Biochemist: The target is Arabidopsis thaliana STRICTOSIDINE SYNTHASE-LIKE 2 (SSL2): EGPKHGGESMLTVQIPDFRLIPTTGALGPESFVFDFFGDGPYTGLSDGRIVKWLANESRWIDFAVTTSAREGCEGPHEHQRTEHVCGRPLGLAFDKSTGDLYIADAYMGLLKVGPTGGVATQVLPRELNEALRFTNSLDINPRTGVVYFTDSSSVYQRRNYIGAMMSGDKTGRLMKYDNTKQVTTLLSNLAFVNGVALSQNGDYLLVVETAMCRILRYWLNETSVKSQSHDNYEIFAEGLPGFPDNIKRSPRGGFWVGLNTKHSKLTKFAMSNAWLGRAALGLPVDWMKVHSVWARYNGNGMAVRLSEDSGVILEVFEGKNENKWISISEVEEKDGTLWVGSVNTPFAGMYKI

The starting nanobody, numbered sequentially along its chain, is: QVQLVETGGGLVQPGGSLRLSCTASGFTFDDYAMNWVRQAPGKGLEWLSGISGNSGSISYADSVKGRFTISRDNAKNTLYLQMNSLQPDDTAVYFCAKDSYSDFWSGYLDYWGQGTQVTVSS

Structure prediction before any mutation:
């Protein structure tokens, strides 16, 4: 890539004190949240479970499930083939005032579960919830309780995400849900919208567009009556070295962004020409499997911490040798520890910095 | 070394009132938000209320809104919880907790007191 990345304080972090923590029975601890008491993290898994880490006992316990129909969901099998029945929790956030955990489940929509866990229930009225085809991420304003969430595509479900990446689809939406029980679209026409993060002061959101390798900033404190206008946003970061997934605020300032796969000018060119992607999708090839094999062979997951002011990269997380990640969906930083997740690993990473 | 010491717990009849205090030391008190949390017998932790370092932001859990009032006196390094209209369901150990940031909405609870018992029974 260009000399500006190499010359602008881009640092590769070496972290010698680390631990890989198995997620027995399932894959893909893709995102993490700690409850208000500092306990956890909680993470959603490939079989529709949400599990909680008990640090004192060094083990996961079952906390919640996103559907009551559990036959055939747990245990060894291709979880990708059962996600649409069992659920796939991708985003997690706590509502401080109630202790409820809100869940963005890729197939089951926007859900919540009480502080004692159990079977999550729909937050939105059925019609509105069923319109969510690929619920990906959320964040909650802890002062107001407003829930901000993303639907990555109204055309492609998660099990067909390669279509959302390759077809030129721009049906992604950023939305909010508040005390009025209303869903309001804040931004539309987004290309594989993914992670969302609220700023520390609640005055803006950062929103990931995976297929465009960029992050948008959406201003919330605008007094204009044009809140549904695209004028309320700007490009926060672009030209990222990989395809961004989740975004989380760092307690040291800035935002961590998981990058599933590094990209090249060739891959950017291919994805910028949707007719090539649509033509490839017409072939009798399992592109999801091709990509997963290629990624495992090349091992190219990473994460970056971006400056909150300028969106420039302050810090890079990338494993080497036996610490190499096939893909990284999220970094959650807490108390000098990085919790590292992936959509497809049977473990979470815990790295002390 | 951070220390938080709760006082003011006790036995009270339904409908009664109590005022809890929490004395803090070992950190710059007004730089950090403070919180009250409780744990009923055999149950999990329940956040009750938080107050920012400058008292500019205050919030309450739905379960106690209108009955409990949080306040702080930064000159005395003391956090308070005024509890009115107490019911048997309010029986719990009540903890004072320091937030990791000056705004209780941006962080998590990093230091806790040992708790004070509140029992509401006839």
């Amino acid at each position: 890539e260009g000399p500006k990345h190499g010359g602008e304080s881009m640092l590769t972090v070496q972290i010698p004190d680390f631990r890989l923590i198995p997620t027995t029975g399932a894959l893909g601890p893709e995102s993490f949240v700690f409850d208000f008491f500092g306990d956890g993290p909680y993470t959603g898994l490939s079989d529709g479970r949400i599990v909680k880490w008990l640090a004192n006992e060094s083990r996961w316990i079952d906390f919640a499930v996103t559907t009551s129909a559990r036959e055939g969901c747990e245990g060894p099998h291709e979880h990708q083939r059962t996600e649409h029945v069992c659920g796939r929790p991708l985003g997690l956030a706590f509502d401080k005032s109630t202790g409820d955990l809100y869940i963005a489940d890729a197939y089951m929509g926007l859900l919540k579960v009480g502080p004692t866990g159990g079977v999550a229930t729909q937050v939105l009225p059925r019609e509105l919830n069923e319109a969510l085809r690929f619920t990906n991420s959320l964040d909650i304003n802890p002062r107001t309780g407003v829930v901000y969430f993303t639907d990555s595509s109204s055309v492609y479900q998660r099990r067909n995400y390669i279509g959302a990446m390759m077809s030129g689809d721009k049906t992604g939406r950023l939305m909010k849900y508040d005390n009025t029980k209303q869903v309001t679209t804040l931004l539309s026409n987004l290309a594989f919208v993914n992670g969302v993060a609220l700023s520390q002061n609640g005055d803006y959101l950062l929103v990931v567009e995976t297929a465009m390798c960029r992050i948008l900033r959406y201003w919330l404190n605008e007094t204009s009556v044009k809140s549904q206008s695209h004028d309320n946003y700007e490009i926060f970061a672009e030209g990222l070295p990989g395809f961004p997934d989740n975004i989380k605020r760092s307690p040291r300032g800035g935002f961590w962004v998981g990058l599933n796969t590094k990209h090249s000018k060739l891959t950017k060119f291919a994805m910028s020409n949707a007719w090539l992607g649509r033509a490839a999708l017409g072939l009798p090839v399992d592109w999801m499997k091709v990509h997963s094999v290629w990624a495992r062979y090349n091992g190219n997951g990473m994460a970056v911490r971006l400056s909150e002011d300028s969106g420039v990269i302050l810090e890079v997380f990338e494993g080497k040798n036996e610490n190499k990640w096939i893909s990284i969906s999220e970094v959650e930083e807490k108390d000098g520890t990085l919790w590292v997740g992936s959509v497809n690993t049977p473990f979470a990473g815990m790295y002390k910095i | 070394q951070v220390q938080l010491v709760e006082t003011g717990g006790g036995l009270v009849q339904p409908g009664g009132s109590l005022r809890l205090s929490c004395t803090a030391s070992g950190f710059t008190f007004d730089d950090y938000a403070m919180n009250w949390v409780r744990q009923a017998p055999g149950k999990g932790l329940e956040w009750l209320s938080g107050i920012s370092g400058n008292s500019g932001s205050i919030s309450y859990a739905d379960s106690v809104k209108g009955r409990f009032t949080i306040s702080r006196d930064n000159a005395k390094n003391t956090l308070y919880l005024q509890m009115n209209s107490l019911q048997p369901d309010d029986t719990a150990v009540y903890f004072c907790a320091k937030d990791s940031y000056s705004d209780f909405w941006s962080g998590y609870l990093d230091y806790w007191g040992q708790g004070t018992q509140v029992t509401v029974s006839s």

Structural biologist: Every structure and binding change here is computed, and none is confirmed by measurement.

Biochemist: Ser102 to Tyr in the binder's CDR3: good idea or bad idea for binding?

Structural biologist: Neither, really; the prediction stays equally poor. Neither version settles convincingly on the target, so the starting design remains the baseline.

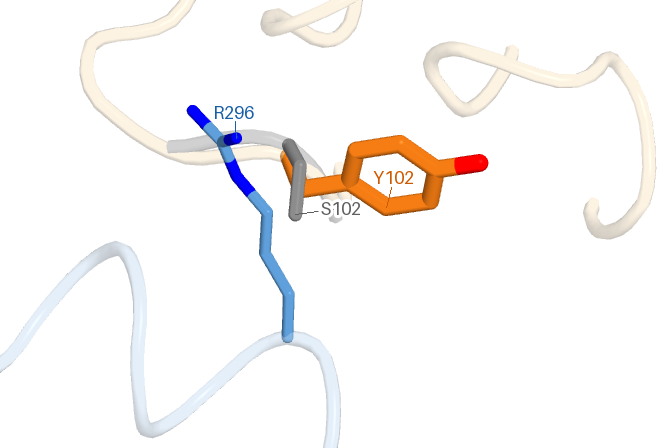
Ser102 to Tyr near target Arg296, with the old binder overlaid on the new pose, the old side chain gray, the new one orange and target residues blue. Here and below, any dashes link polar atoms that lie close in one sampled model; the description keeps to bonds found in a majority of the models.

Biochemist: Would a mutant with Ala33 to Trp in CDR1 and Ser106 to Trp in CDR3 bind more weakly or more strongly?

Structural biologist: Probably neither; predicted binding is just as poor. The added aromatic bulk brings no reliable placement, and the baseline stays.

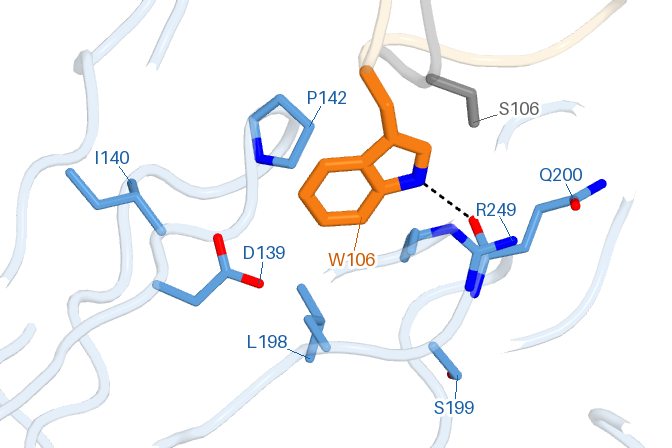
Ser106 to Trp with target Pro142, Leu198, Gln200 and Arg249.

Biochemist: Is the binder improved by Gly53 to Ser in CDR2 together with Ser102 to Tyr?

Structural biologist: It appears not; the prediction is no better. Where the binder sits remains uncertain, and neither mutation is kept.

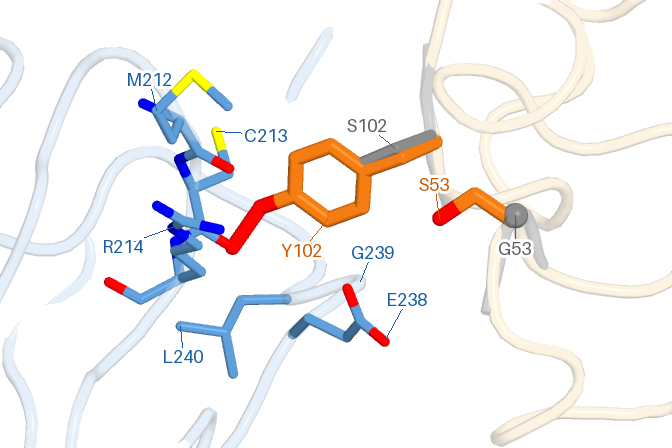
Gly53 to Ser and Ser102 to Tyr, overlaid on the new pose near target Met212, Arg214 and Glu238.

Biochemist: What happens to binding with Ser102 to Tyr and Trp105 to Tyr, both in CDR3?

Structural biologist: It is predicted to stay put. There are still no trustworthy contacts to interpret, so the baseline is unchanged.

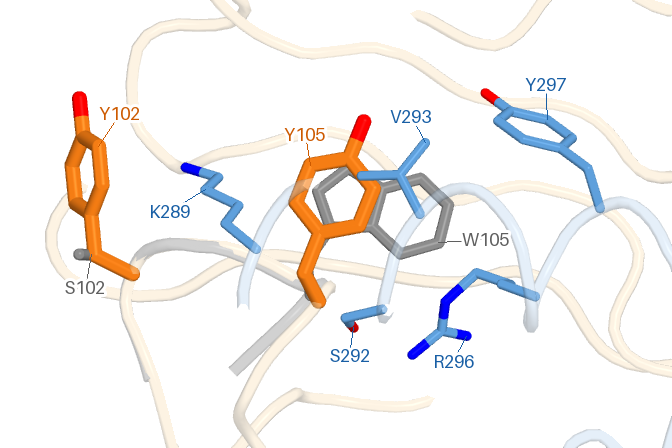
Ser102 to Tyr and Trp105 to Tyr, overlaid on the new pose near target Lys289, Arg296 and Tyr297.

Biochemist: How does a CDR3 mutant with Asp99 to Glu, Phe104 to Thr and Trp105 to Tyr compare?

Structural biologist: It is predicted to outperform the baseline by far, and replaces it. The binder now has a credible position. Its Glu99 lies against target Phe36 and forms a salt bridge with Lys96. Its Tyr105 rests on target Asn141, Pro142, Arg143, Gln200 and Asn201, while its Thr104 only grazes Arg143 and Gln200.

Glutamate's extra reach may allow the salt bridge, and smaller residues at 104 and 105 may let the loop fit. The mutations arrive together, so none can take sole credit.

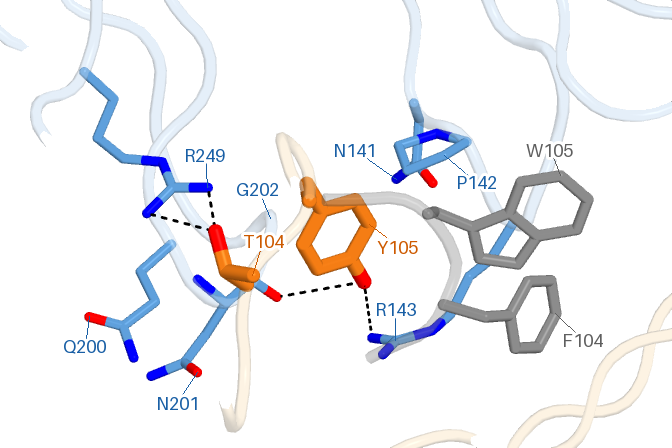
Phe104 to Thr and Trp105 to Tyr, overlaid on the new pose near target Pro142, Arg143 and Gln200.

Biochemist: Is a mutant with Ser102 to Tyr, Thr104 to Phe and Tyr105 to Trp predicted to be the better binder?

Structural biologist: No, predicted far worse, so the baseline stays. The binder loses its defined placement despite retaining Glu99. The restored large rings may fit poorly beside target Arg143 and Gln200, although replacing binder Ser102, which has no consistent contact, could also contribute.

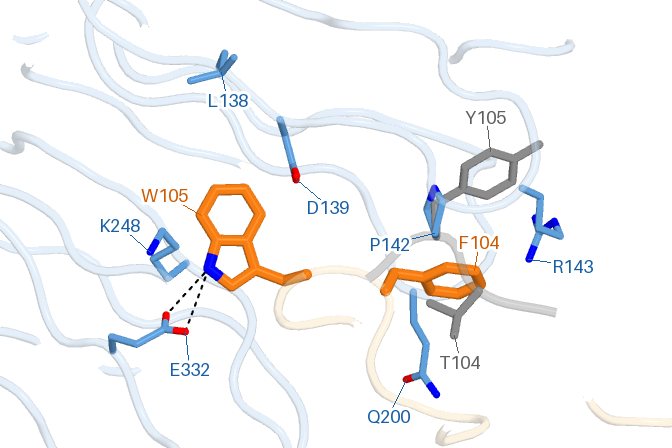
Thr104 to Phe and Tyr105 to Trp, overlaid on the new pose near target Pro142, Arg143 and Gln200.

Biochemist: Ser106 to Trp with Leu109 to Met, both in CDR3: good idea or bad?

Structural biologist: Good idea; predicted affinity rises, and this becomes the baseline. Binder position 106 trades a hydrogen bond to target Arg249 for packing against Leu198, Gln200 and Arg249. Binder Met109 does what leucine does, touching target Phe36 and Phe37 and hydrogen bonding backbone to backbone with Phe36. The broad indole covering nonpolar parts of those side chains around Leu198 is a plausible explanation, but neither mutation is tested alone.

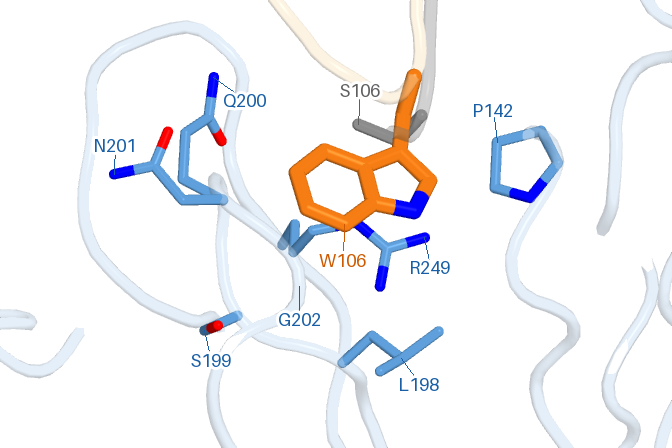
Ser106 to Trp among target Pro142, Leu198, Gln200 and Arg249.

Biochemist: Would Ser57 to Asp in CDR2 plus Gln87 to Arg in the framework weaken binding or strengthen it?

Structural biologist: Probably neither; the predictions are roughly equal, and the baseline stays. Binder Asp57 turns a glancing contact with target Arg143 into a salt bridge, while position 87 remains outside the interface. Meanwhile, binder Tyr105 loses its packing on target Asn141. That loss, or the cost of stripping water from the charges, may cancel the gain.

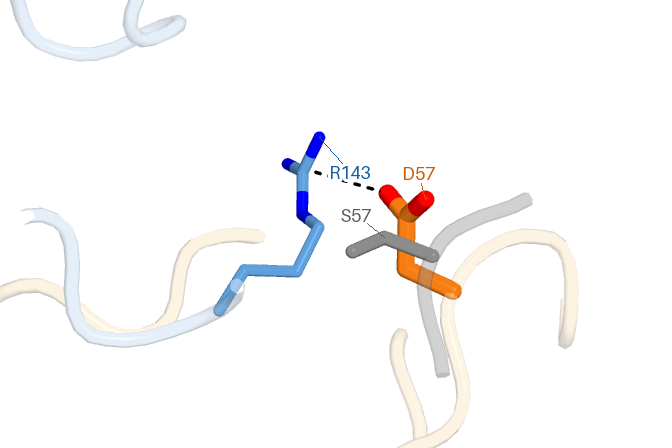
Ser57 to Asp beside target Arg143.

Biochemist: Is the binder improved by Ser59 to Trp in CDR2?

Structural biologist: It appears not; predicted binding worsens, so serine stays. The tryptophan leans on target Arg143, which serine only brushes, but binder Tyr105 loses its packing against both Asn141 and Arg143. The new ring may be competing with CDR3 for the same patch.

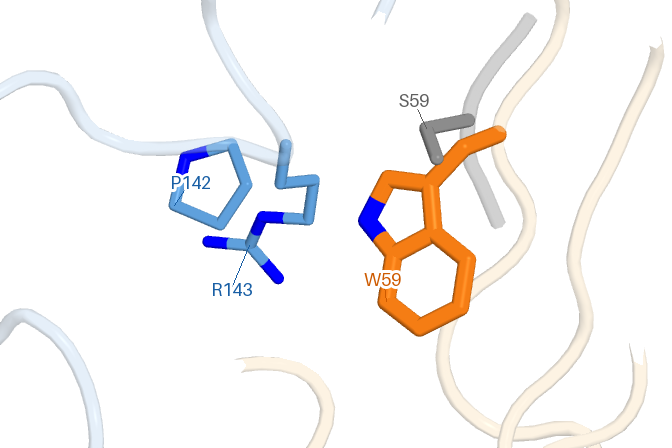
Ser59 to Trp beside target Pro142 and Arg143.

Biochemist: What happens with Asn54 to Ser in CDR2, Tyr105 to Phe in CDR3 and Trp112 to Arg in the framework?

Structural biologist: Binding is predicted to go up, and all three enter the baseline. Binder Tyr105 has a hydrogen bond to target Asn141 and touches Asn141, Pro142, Arg143 and Gly202, whereas Phe105 keeps only the Arg143 contact. Binder position 112 gives up its packing on target Phe37, and position 54 has no lasting contact either way. These losses do not explain the improvement.

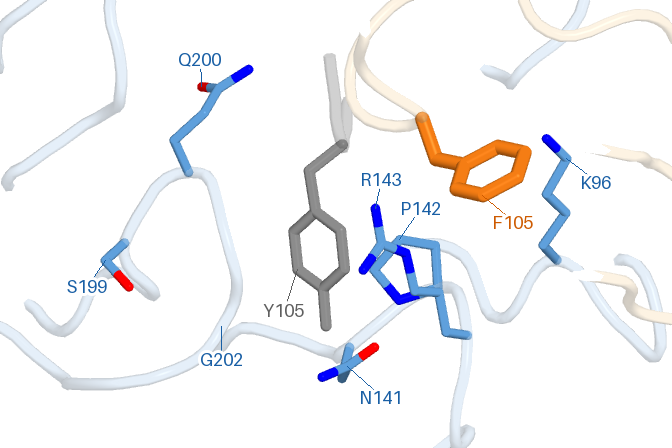
Tyr105 to Phe with target Asn141, Pro142, Arg143 and Gly202.

Biochemist: How do Gln1 to Glu in the framework and Gly50 to Glu in CDR2 affect the binder?

Structural biologist: The mutant is predicted to underperform the baseline and is dropped. Binder position 1 stays off the target. Glu50 forms a salt bridge with target Lys96, where glycine makes no regular contact, but binder Glu99 loses its own bridge to that lysine. New contacts from binder Ser57 to target Arg143, and from binder Tyr101 to target Asp335, apparently do not compensate.

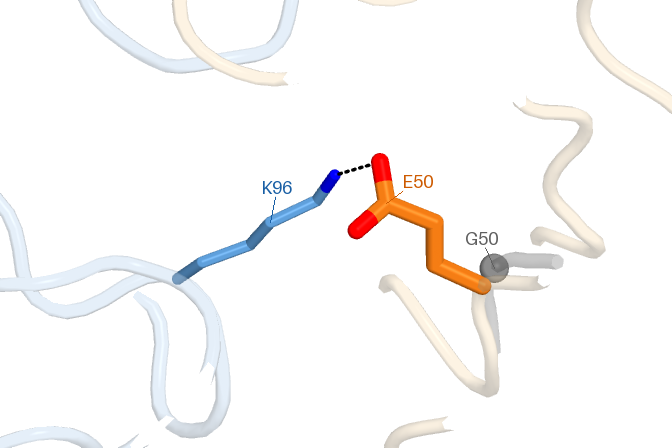
Gly50 to Glu beside target Lys96.

Biochemist: Is Gly50 to Glu alone predicted to give the better binder?

Structural biologist: No, predicted worse, so glycine stays. Glu50 again takes target Lys96 from binder Glu99. Binder Tyr101 gains hydrogen bonds to target Asp335 and binder Met109 now touches Lys96, yet this mutation is enough to cause a decline. The likely inference is that two acids compete for one lysine, leaving a charge unpaired.

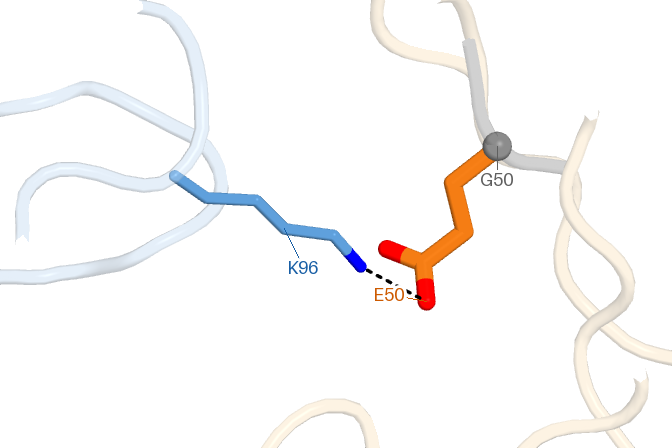
Gly50 to Glu, shown with target Lys96.

Biochemist: Thr104 to Leu in CDR3: good idea or bad?

Structural biologist: Mildly bad; predicted binding drops slightly, and threonine stays. Position 104 swaps a faint contact with target Gln200 for a backbone hydrogen bond to Lys96. Binder Tyr101 shifts from target Pro251 to Pro3, and binder Ser102 gains hydrogen bonds to target Glu1. However, binder Trp106 and Tyr108 lose their packing on target Leu198 and Phe36, respectively. The larger side chain may reseat the loop at the expense of those contacts.

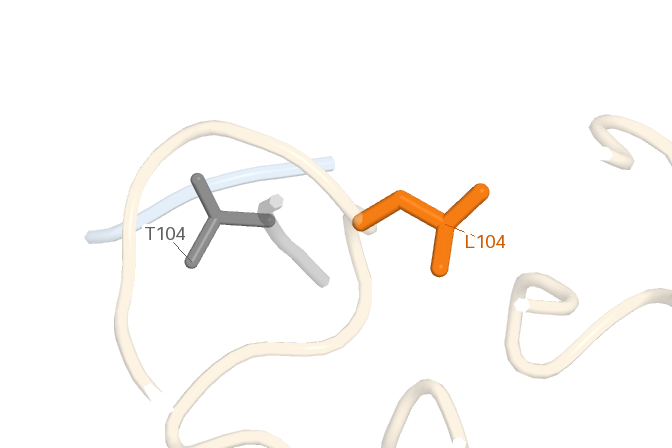
Thr104 to Leu, overlaid on the new pose, with no target residue close enough to draw.

Biochemist: Would Ile58 to Thr in CDR2 with Phe105 to Tyr bind more weakly or more strongly?

Structural biologist: Probably neither; predicted binding is about equal, so the baseline holds. Binder position 58 has no stable contact in either form. Tyr105 keeps target Arg143, adds packing on Pro142, Asn201 and Gly202, and hydrogen bonds with the backbones of Gln200 and Asn201. The backbone of binder Thr104 also bonds to Arg143. The extra contacts bring no clear benefit, perhaps because these polar groups are equally well satisfied by water.

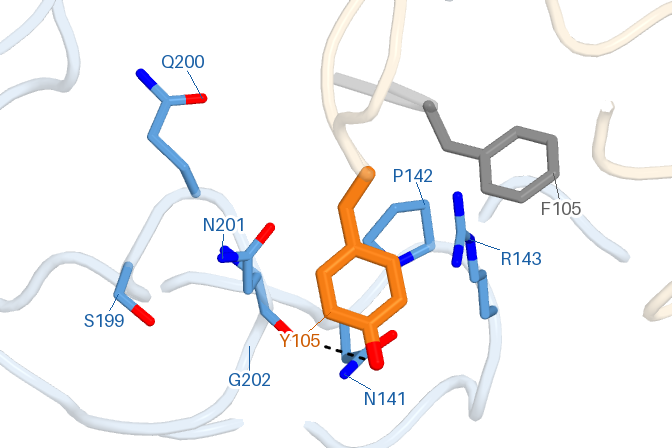
Phe105 to Tyr among target Pro142, Arg143, Gln200 and Asn201.

Biochemist: Which design comes out best overall?

Structural biologist: The one carrying Asn54 to Ser, Asp99 to Glu, Phe104 to Thr, Trp105 to Phe, Ser106 to Trp, Leu109 to Met and Trp112 to Arg. It is predicted to bind far better than the start, with moderate confidence in its interface: QVQLVETGGGLVQPGGSLRLSCTASGFTFDDYAMNWVRQAPGKGLEWLSGISGSSGSISYADSVKGRFTISRDNAKNTLYLQMNSLQPDDTAVYFCAKESYSDTFWGYMDYRGQGTQVTVSS

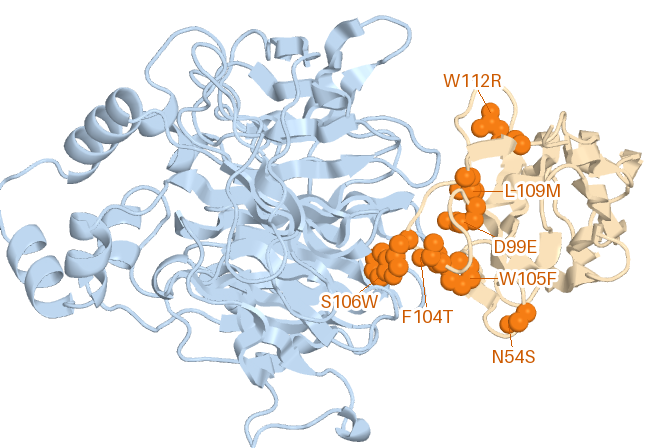
The whole final complex, with the target pale blue, the binder pale orange and side chains that differ from the start as orange spheres.

Biochemist: What does this target want from a binder?

Structural biologist: The predictions favor an interface led by CDR3. Binder Glu99 supplies an acid for target Lys96, and Trp106 spreads a large ring over target Pro142, Leu198, Gln200 and Arg249. Either Phe or Tyr at 105 suits target Arg143, with a small threonine beside it at 104.

Binder Tyr101 rests on target Pro251, while Tyr108 covers target Phe36 to Gly38, Lys334 and Asp335, hydrogen bonding to that aspartate. A hydrophobic residue at binder position 109 meets target Phe36 and Phe37. From the framework, Val37 and Leu45 also meet Phe37, Trp47 lies against target Lys96 and Ser97, and Asp62 pairs its backbone with that of Ser97.

The predictions disfavor a competing acid at binder position 50, tryptophan at 59 and, less certainly, extra bulk at 104 and 105. They favor preserving the existing CDR3 contacts over adding new ones that displace them.